Q: The target is UPF0342 protein SPJ_1272 from Streptococcus pneumoniae: MSNIYDSANELSRGLRGLPEYKAVKAAKDAIAADAEASKIFTEYLAFQEEIQKLAHTGQMPDASFQAKMEGFGKQIQGNSLLSEFFTKQQQLAIYLSDIEKIVFEPVSELLK

The starting antibody Fv, numbered sequentially along each chain, is: VH: QITLKESGPTLVKPTQTLTLTCTVSGFQKSHPRVHWIRQPPGKALEWLGVILHKLEWLYNAAFMSRLTITKDNSKNQVVLTMNNMDPVDTATYYCARKRLFGTGLAYWGQGTLVTVSS VL: DIQMTQSPSSLSASVGDRVTITCKASQDIDSDVAWYQQKPGKAPKLLIYDTEFLKTGVPDRFSGSGYGTDFTFTISSLQPEDIATYFCQQTYYPPFTFGQGTKLEIK

Predicted complex (target, then binder):
């Protein structure tokens, strides 16, 4: 019978072998290999930082911010590599949610 | 101990972008998953999405085209952004999180009513 | 998406009555149901998670049962402070949808 640390390490290794994990990795690699997708992705991540900065200041979004938001929405929908990544990421997130439920079920029972 | 509070505008015009901030207070050892839920007046609760970290999120497909949830590395502010607001989006918006273990949303903010009208 | 069909939509009962509310899922969701109480102007309050487990501090007159597609929420002896709207939520697969609610009133 394995100890709990051995089990945790086996789970970690198993996660890397999941088709869902591999799909996200493949999609991310495809973005990195494509100049247009990579540029949009990098700009989108930078825009997420702008959202956080704006929220921190408490300032209202202006027309420029709204146009940027809509522009990224259209660029992501219109780029098959970016759309694929977001879809696969969500599929992986669902699987990970299931794993989390299984792992913590015994503790949840104790905590009512 | 753990508290959540929604902040942002209460009046938005049609076509504008809504930005709401959820501030999580209290002791936390890890990055909690923060859910966004809304409730139109007199209607059922609608689950909008959840975020764990910058690149791990789930959105309700019905809102996916106009919804973004972001989280900074400081770990206590989560921002909901929803573009192209319409009067049907008038609702009370809540942020919430589950218990550390188990399902169900155990911690809720008080909510903020967002009215979308001219 | 998984639909949660809650019934009845409204219910009137007397203090001391046993109250039963049901939720039916559009597909098998194992035991992944939560139940919430919401009073006017307030955020929902979690009562029961994973079908049957009471959140700490919730009175034991509240209970839940079910498996698969059919879930039941019960108040064994209705109290005046139980006037509220009650919602179920599936926690099985996103979007994590809610039932339409049951408005509970005292006769």
């Amino acid at each position: 019978m394995s100890n709990i640390y051995d089990s945790a390490n086996e789970l970690s290794r198993g996660l890397r072998g999941l088709p869902e994990y591999k799909a996200v990795k493949a999609a991310k690699d495809a973005i990195a290999a494509d100049a247009e997708a990579s540029k949009i992705f990098t700009e989108y991540l930078a825009f997420q930082e702008e959202i956080q900065k704006l929220a921190h200041t408490g300032q209202m979004p202006d027309a420029s911010f709204q146009a940027k938001m809509e522009g990224f929405g259209k660029q992501i929908q219109g780029n098959s590599l970016l759309s694929e990544f977001f879809t696969k990421q969500q599929q992986l997130a669902i699987y990970l949610s299931d794993i989390e439920k299984i792992v913590f079920e015994p503790v949840s029972e104790l905590l009512k | 101990q753990i508290t959540l509070k929604e902040s942002g505008p209460t009046l938005v015009k049609p076509t504008q972008t809504l930005t709401l901030t959820c501030t999580v207070s209290g002791f936390q050892k890890s990055h909690p998953r923060v859910h966004w839920i809304r409730q139109p007046p007199g209607k059922a609760l609608e689950w909008l999405g959840v975020i764990l970290h910058k690149l791990e999120w789930l959105y309700n497909a019905a809102f996916m085209s106009r919804l973004t949830i972001t989280k900074d590395n400081s770990k206590n502010q989560v921002v909901l952004t929803m573009n192209n607001m319409d009067p049907v989006d008038t609702a009370t918006y809540y942020c919430a999180r589950k218990r550390l273990f188990g399902t169900g949303l155990a911690y809720w903010g008080q909510g903020t009513l967002v009215t979308v009208s001219s | 998406d998984i639909q949660m069909t809650q019934s009845p939509s409204s219910l009137s009962a007397s203090v001391g009555d046993r109250v039963t509310i049901t939720c039916k899922a559009s597909q098998d969701i194992d035991s992944d149901v939560a139940w919430y109480q919401q009073k006017p102007g307030k955020a929902p309050k979690l009562l029961i998670y994973d079908t049957e487990f009471l959140k700490t501090g919730v009175p034991d007159r509240f209970s839940g049962s079910g498996y698969g597609t059919d879930f039941t929420f019960t108040i064994s002896s209705l109290q005046p402070e139980d006037i509220a709207t009650y919602f179920c939520q599936q926690t099985y697969y996103p979007p994590f949808t809610f039932g339409q609610g049951t408005k509970l009133e005292i006769k």

A: All binding outcomes here are computed from predicted structures, and nothing is measured.

Q: What does changing heavy Glu56 to Leu do?

A: This CDR-H2 glutamate only grazes target Gln89, Ala93 and Leu96. Predicted affinity rises sharply, and the substitution is kept. Leucine packs against target Gln89 and Ala93, probably suiting this uncharged patch better than a carboxylate. Heavy Leu100 also gains contact with target Phe104.

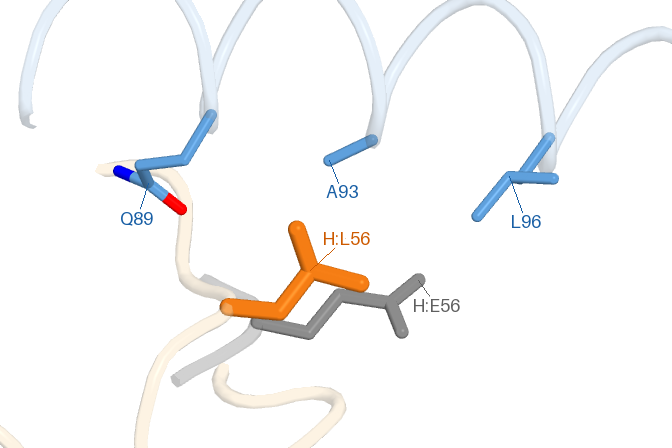
Heavy Glu56 to Leu (old side chain gray, new orange), with target Gln89, Ala93 and Leu96 in blue. Here and below, any dashes link polar atoms that lie close in one sampled model; the text counts only contacts that most of the models share.

Q: What about heavy Leu56 to Phe with light Tyr93 to Phe?

A: The leucine touches target Gln89 and Ala93, and the CDR-L3 tyrosine touches target Ile94. The pair is predicted to be strongly deleterious. Light Phe93 keeps its contact, but heavy Phe56 trades target Ala93 for Leu92, and heavy Leu100 leaves target Phe104. A ring may be too bulky at heavy 56, though neither substitution is isolated.

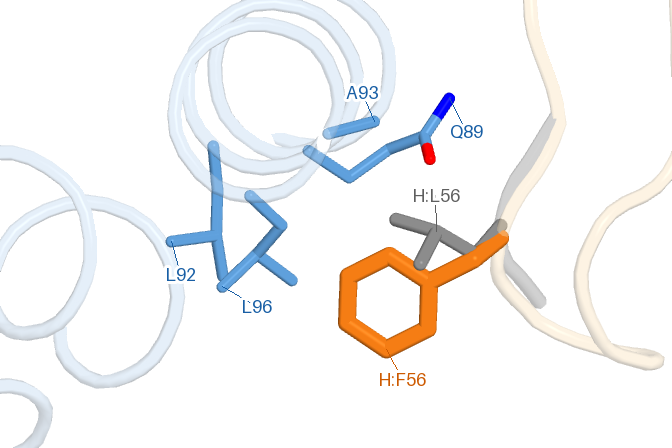
Heavy Leu56 to Phe, beside target Gln89, Leu92, Ala93 and Leu96.

Q: And heavy Trp57 to Phe with light Tyr93 to Ser?

A: The tryptophan lies against target Phe86 and Gln89, its backbone hydrogen-bonding to the latter, while the tyrosine meets target Ile94. This candidate is predicted to be neutral and is set aside. Phenylalanine preserves the tryptophan's contacts, so a smaller ring seems sufficient. Serine makes no lasting contact.

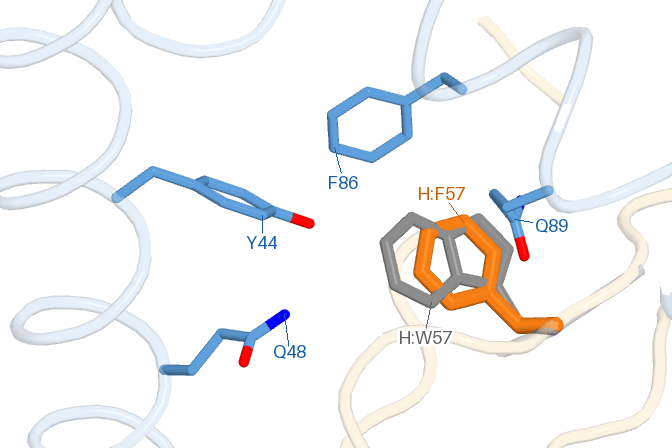
Heavy Trp57 to Phe, with target Tyr44, Gln48, Phe86 and Gln89.

Q: Suppose heavy Trp57 to Phe comes with heavy Phe101 to Tyr?

A: The tryptophan again starts on target Phe86 and Gln89, and the CDR-H3 phenylalanine on target Phe104, Val107 and Leu111. Predicted affinity rises, so both substitutions carry forward. Heavy Phe57 retains the contacts, heavy Tyr101 meets target Val107, Ser108 and Leu111, and light Tyr49 reaches target Lys112. A hydroxyl may suit this partly polar surface, but either substitution could contribute.

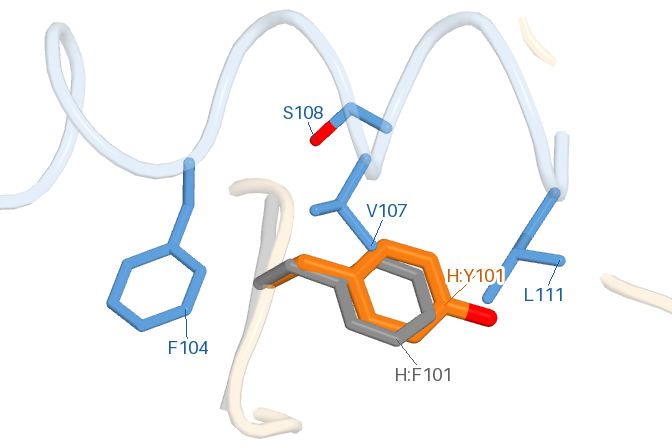
Heavy Phe101 to Tyr, among target Phe104, Val107, Ser108 and Leu111.

Q: How do heavy Leu100 to Tyr, heavy Thr103 to Gln and light Tyr93 to Arg fare?

A: The old residues touch target Phe104, Lys101 and Ile94, respectively. Predicted affinity is about level with the best design so far, which stays. All three contacts persist, and the arginine adds a salt bridge to target Asp98 without evident net benefit.

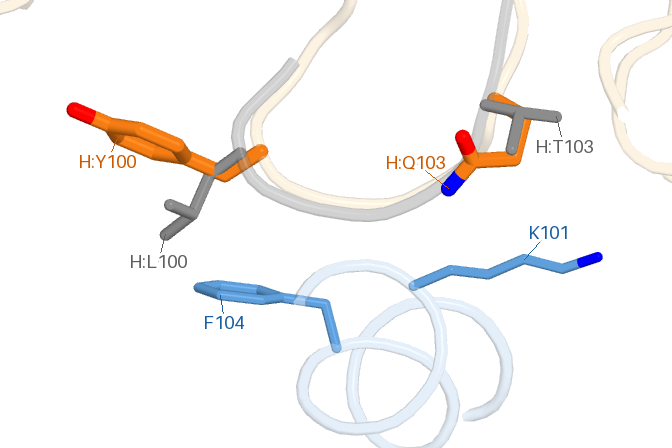
Heavy Leu100 to Tyr and Thr103 to Gln, with target Lys101 and Phe104.

Q: What happens with heavy Phe57 to Ser and light Phe53 to His?

A: The heavy ring rests on target Phe86 and Gln89, and the light one, in CDR-L2, on target Lys112. Predicted affinity falls steeply. Histidine holds its contact, but serine merely brushes target Gln90 and Ala93, and heavy Leu55 loses target Phe41 and Leu45. Despite new contacts elsewhere, removing the heavy ring may loosen CDR-H2.

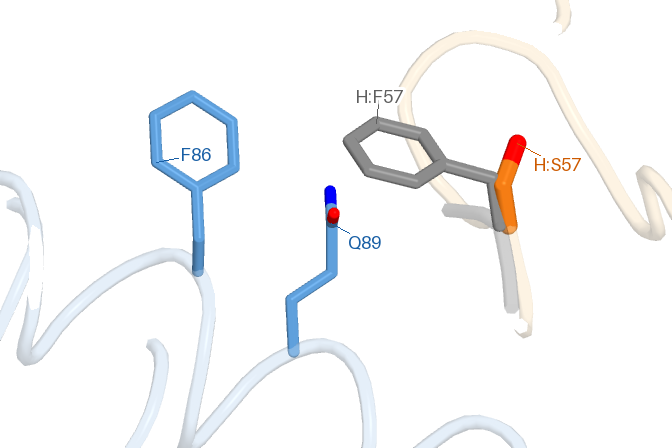
Heavy Phe57 to Ser, beside target Phe86 and Gln89.

Q: What of heavy Thr103 to Tyr, light Phe53 to Met and light Tyr93 to Glu?

A: These positions contact target Lys101, Lys112 and Ile94, in that order. The candidate is predicted to be deleterious. The first two contacts survive, but glutamate disengages and heavy Gly102 loses its backbone hydrogen bond to target Ser108. Either loss could matter.

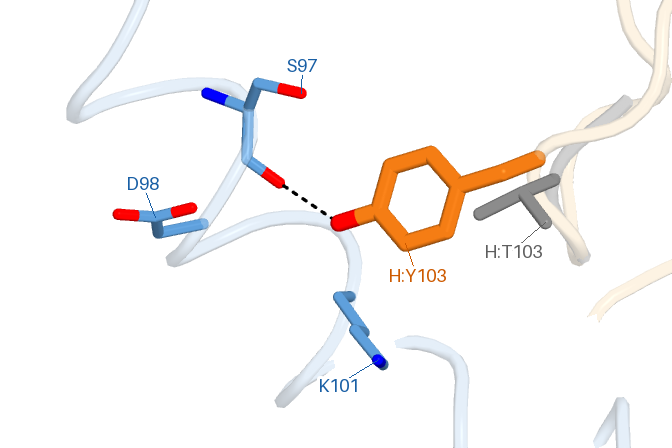
Heavy Thr103 to Tyr, near target Ser97, Asp98 and Lys101.

Q: And heavy Leu56 to Thr alone?

A: In the best design so far, this leucine touches target Gln89, Leu92 and Ala93. A large fall in predicted affinity follows. Threonine keeps only target Ala93, and heavy Leu55 loses target Phe41 and Leu45, suggesting that a short, polar side chain supports the loop poorly.

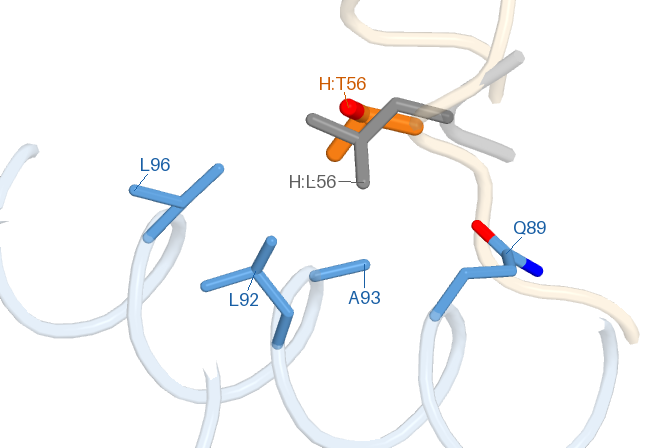
Heavy Leu56 to Thr, with target Gln89, Leu92, Ala93 and Leu96.

Q: How does heavy Leu56 to Ser compare?

A: Starting from the same leucine contacts, it too is predicted to be strongly deleterious. Serine hardly reaches target Gln89 and Ala93, and heavy Phe57 stops packing against target Gln89. The site apparently needs leucine's nonpolar bulk.

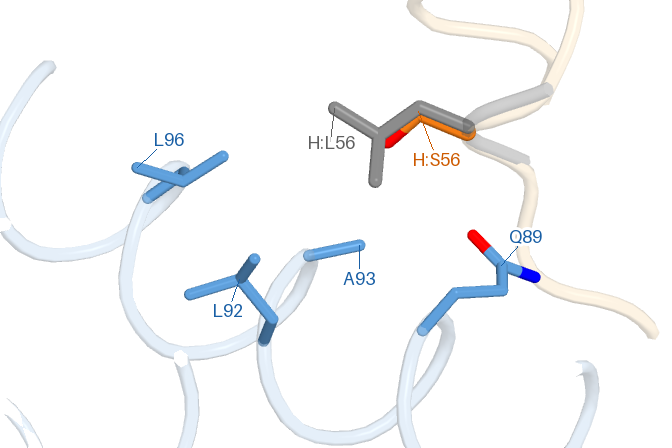
Heavy Leu56 to Ser, with target Gln89, Leu92, Ala93 and Leu96.

Q: What about heavy Thr103 to Arg, light Ser31 to Asp and light Phe53 to Tyr?

A: The threonine touches target Lys101, the CDR-L1 serine has no stable partner, and the phenylalanine touches target Lys112. Together the substitutions are predicted to be beneficial, and all are kept.

Arginine hydrogen-bonds to target Ser97 and forms a salt bridge with Asp98, although it lies against the positive target Lys101. Light Asp31 pairs with that lysine, perhaps easing the repulsion. Light Tyr53 hydrogen-bonds to target Glu105 and packs against it, Ser108 and Glu109. Heavy Arg99 and Tyr101 also gain hydrogen bonds to the backbone of target Lys112. This network plausibly outweighs the backbone bonds lost from heavy Gly102 and light Thr91.

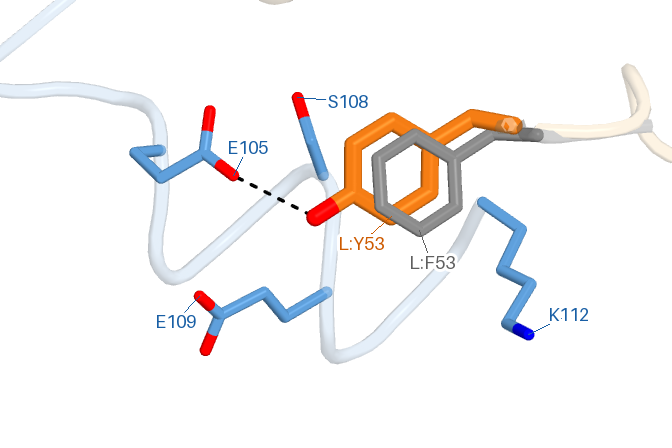
Light Phe53 to Tyr, among target Glu105, Ser108, Glu109 and Lys112.

Q: What follows from heavy Arg99 to Ala with heavy Leu100 to Arg?

A: The original arginine bonds to the backbone of target Lys112, and the leucine lies on target Phe104. Predicted affinity falls. Neither replacement holds a contact, and heavy Tyr101 loses target Ser108 and Lys112, so the grip on the target's C-terminal end probably loosens.

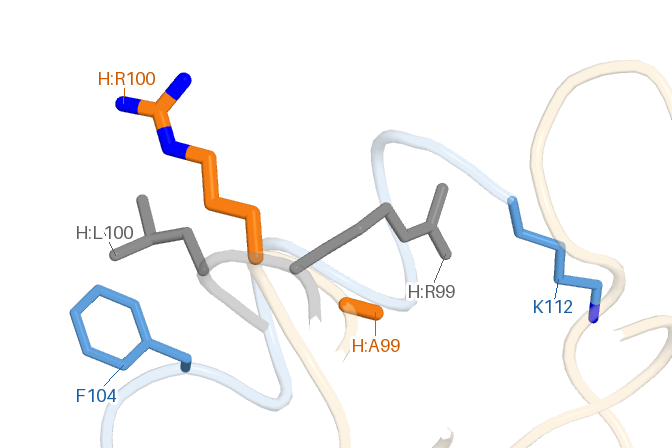
Heavy Leu100 to Arg and Arg99 to Ala, with target Phe104 and Lys112.

Q: And heavy Pro32 to Tyr, Arg33 to Lys and Leu100 to Arg?

A: In CDR-H1, the proline has no lasting contact and the arginine pairs with target Glu100. The leucine covers target Phe104. This combination is predicted to be deleterious. Tyrosine finds no partner, lysine keeps the salt bridge, and heavy Arg100 only skims target Glu100. Lost leucine packing may contribute, as may lost hydrogen bonds to target Lys112.

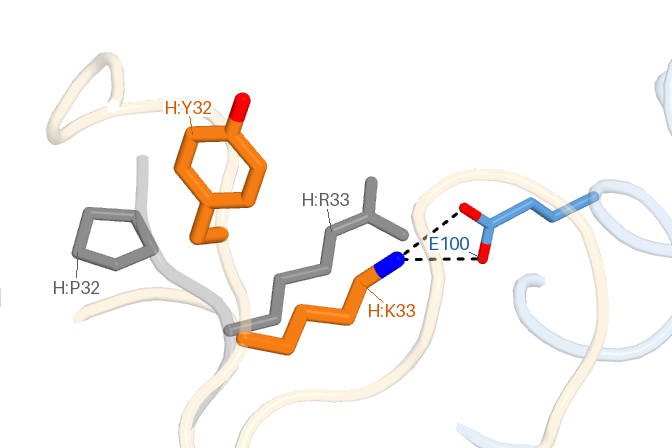
Heavy Arg33 to Lys and Pro32 to Tyr, with target Glu100.

Q: How about heavy Lys54 to Leu, heavy Phe57 to Tyr and light Leu54 to Trp?

A: The lysine grazes target Gln48 and Glu49, the phenylalanine sits on target Phe86 and Gln89, and the leucine grazes target Lys112. Predicted affinity falls sharply. Tyrosine keeps the ring's contacts and the other replacements remain peripheral, so local contacts explain little. Indirect losses may matter: heavy Leu56 leaves target Gln89, and heavy Arg99 and Tyr101 release target Lys112.

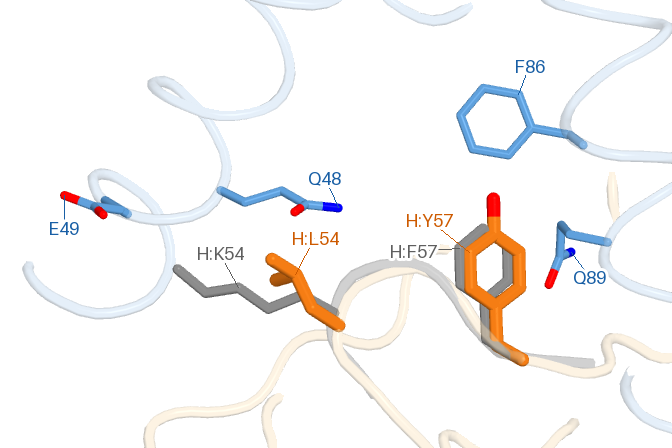
Heavy Phe57 to Tyr and Lys54 to Leu, with target Gln48, Glu49, Phe86 and Gln89.

Q: What do heavy Leu55 to Val, Leu100 to Val and Arg103 to Tyr do?

A: The first leucine touches target Phe41 and Phe85, the second target Phe104, and the arginine target Ser97, Asp98 and Lys101. The candidate is predicted to be strongly deleterious. Heavy Val100 keeps its contact, but heavy Val55 scarcely reaches its partners. Tyrosine bonds to the backbone of target Ser97 and Lys101 without replacing the salt bridge. Shorter reach and lost charge are both plausible causes.

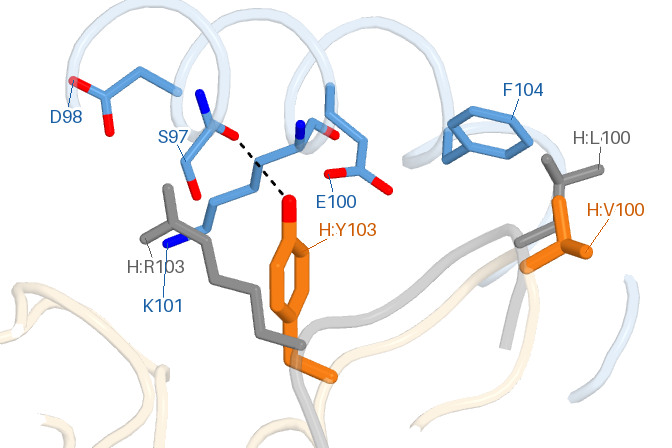
Heavy Arg103 to Tyr and Leu100 to Val, with target Ser97, Asp98, Glu100, Lys101 and Phe104.

Q: And heavy Phe57 to Tyr with heavy Arg99 to Lys?

A: The ring contacts target Phe86 and Gln89, and the arginine the backbone of target Lys112. Predicted affinity falls. Tyrosine preserves the ring's contacts, but lysine finds no steady partner, and heavy Tyr101 and light Thr56 lose bonds to the target's backbone. Arginine's geometry may matter, though the added hydroxyl cannot be ruled out.

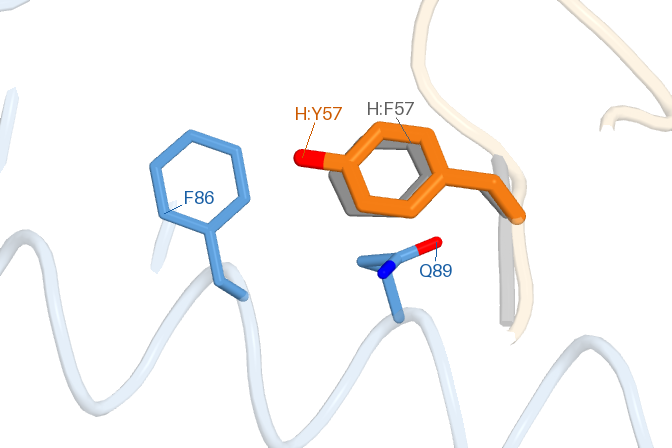
Heavy Phe57 to Tyr, beside target Phe86 and Gln89.

Q: Which design is best overall?

A: It carries heavy Leu56, Phe57, Tyr101 and Arg103 with light Asp31 and Tyr53. Its modelled interface is confident, and its predicted affinity is far above the start's. Its sequence is: VH: QITLKESGPTLVKPTQTLTLTCTVSGFQKSHPRVHWIRQPPGKALEWLGVILHKLLFLYNAAFMSRLTITKDNSKNQVVLTMNNMDPVDTATYYCARKRLYGRGLAYWGQGTLVTVSS VL: DIQMTQSPSSLSASVGDRVTITCKASQDIDDDVAWYQQKPGKAPKLLIYDTEYLKTGVPDRFSGSGYGTDFTFTISSLQPEDIATYFCQQTYYPPFTFGQGTKLEIK

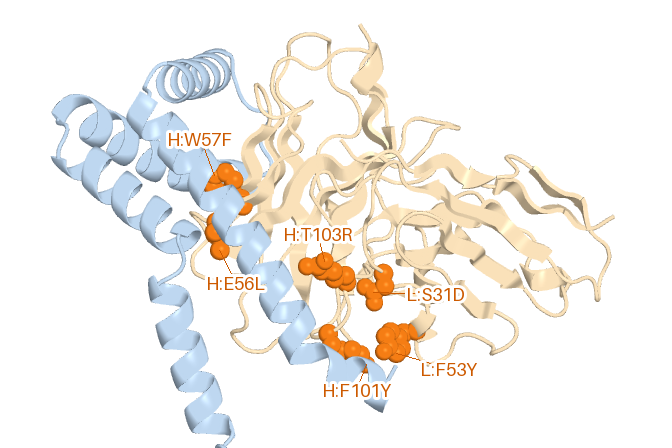
The final complex, with the target pale blue, the binder pale orange and substituted side chains as orange spheres.

Q: What does this target want from a binder?

A: Most clearly, the predictions favor leucine at heavy 56, against target Gln89 and Ala93. Grouped substitutions also suggest leucines at heavy 55 and 100 and a ring at heavy 57, facing the target's phenylalanines. Around this packing, the favored design pairs heavy Arg103 with target Asp98, heavy Arg33 and Lys98 with target Glu100, and light Asp31 and Asp32 with target Lys101. Heavy Arg99, heavy Tyr101 and light Tyr53 supply hydrogen bonds near the target's C-terminus. Heavy framework contacts around target Gln52 and Met69 remain untested.

The predictions disfavor small polar or acidic residues at heavy 56. Less certainly, they argue against phenylalanine there, valine at heavy 55, serine or tyrosine at heavy 57, arginine at heavy 100, and replacing heavy Arg99.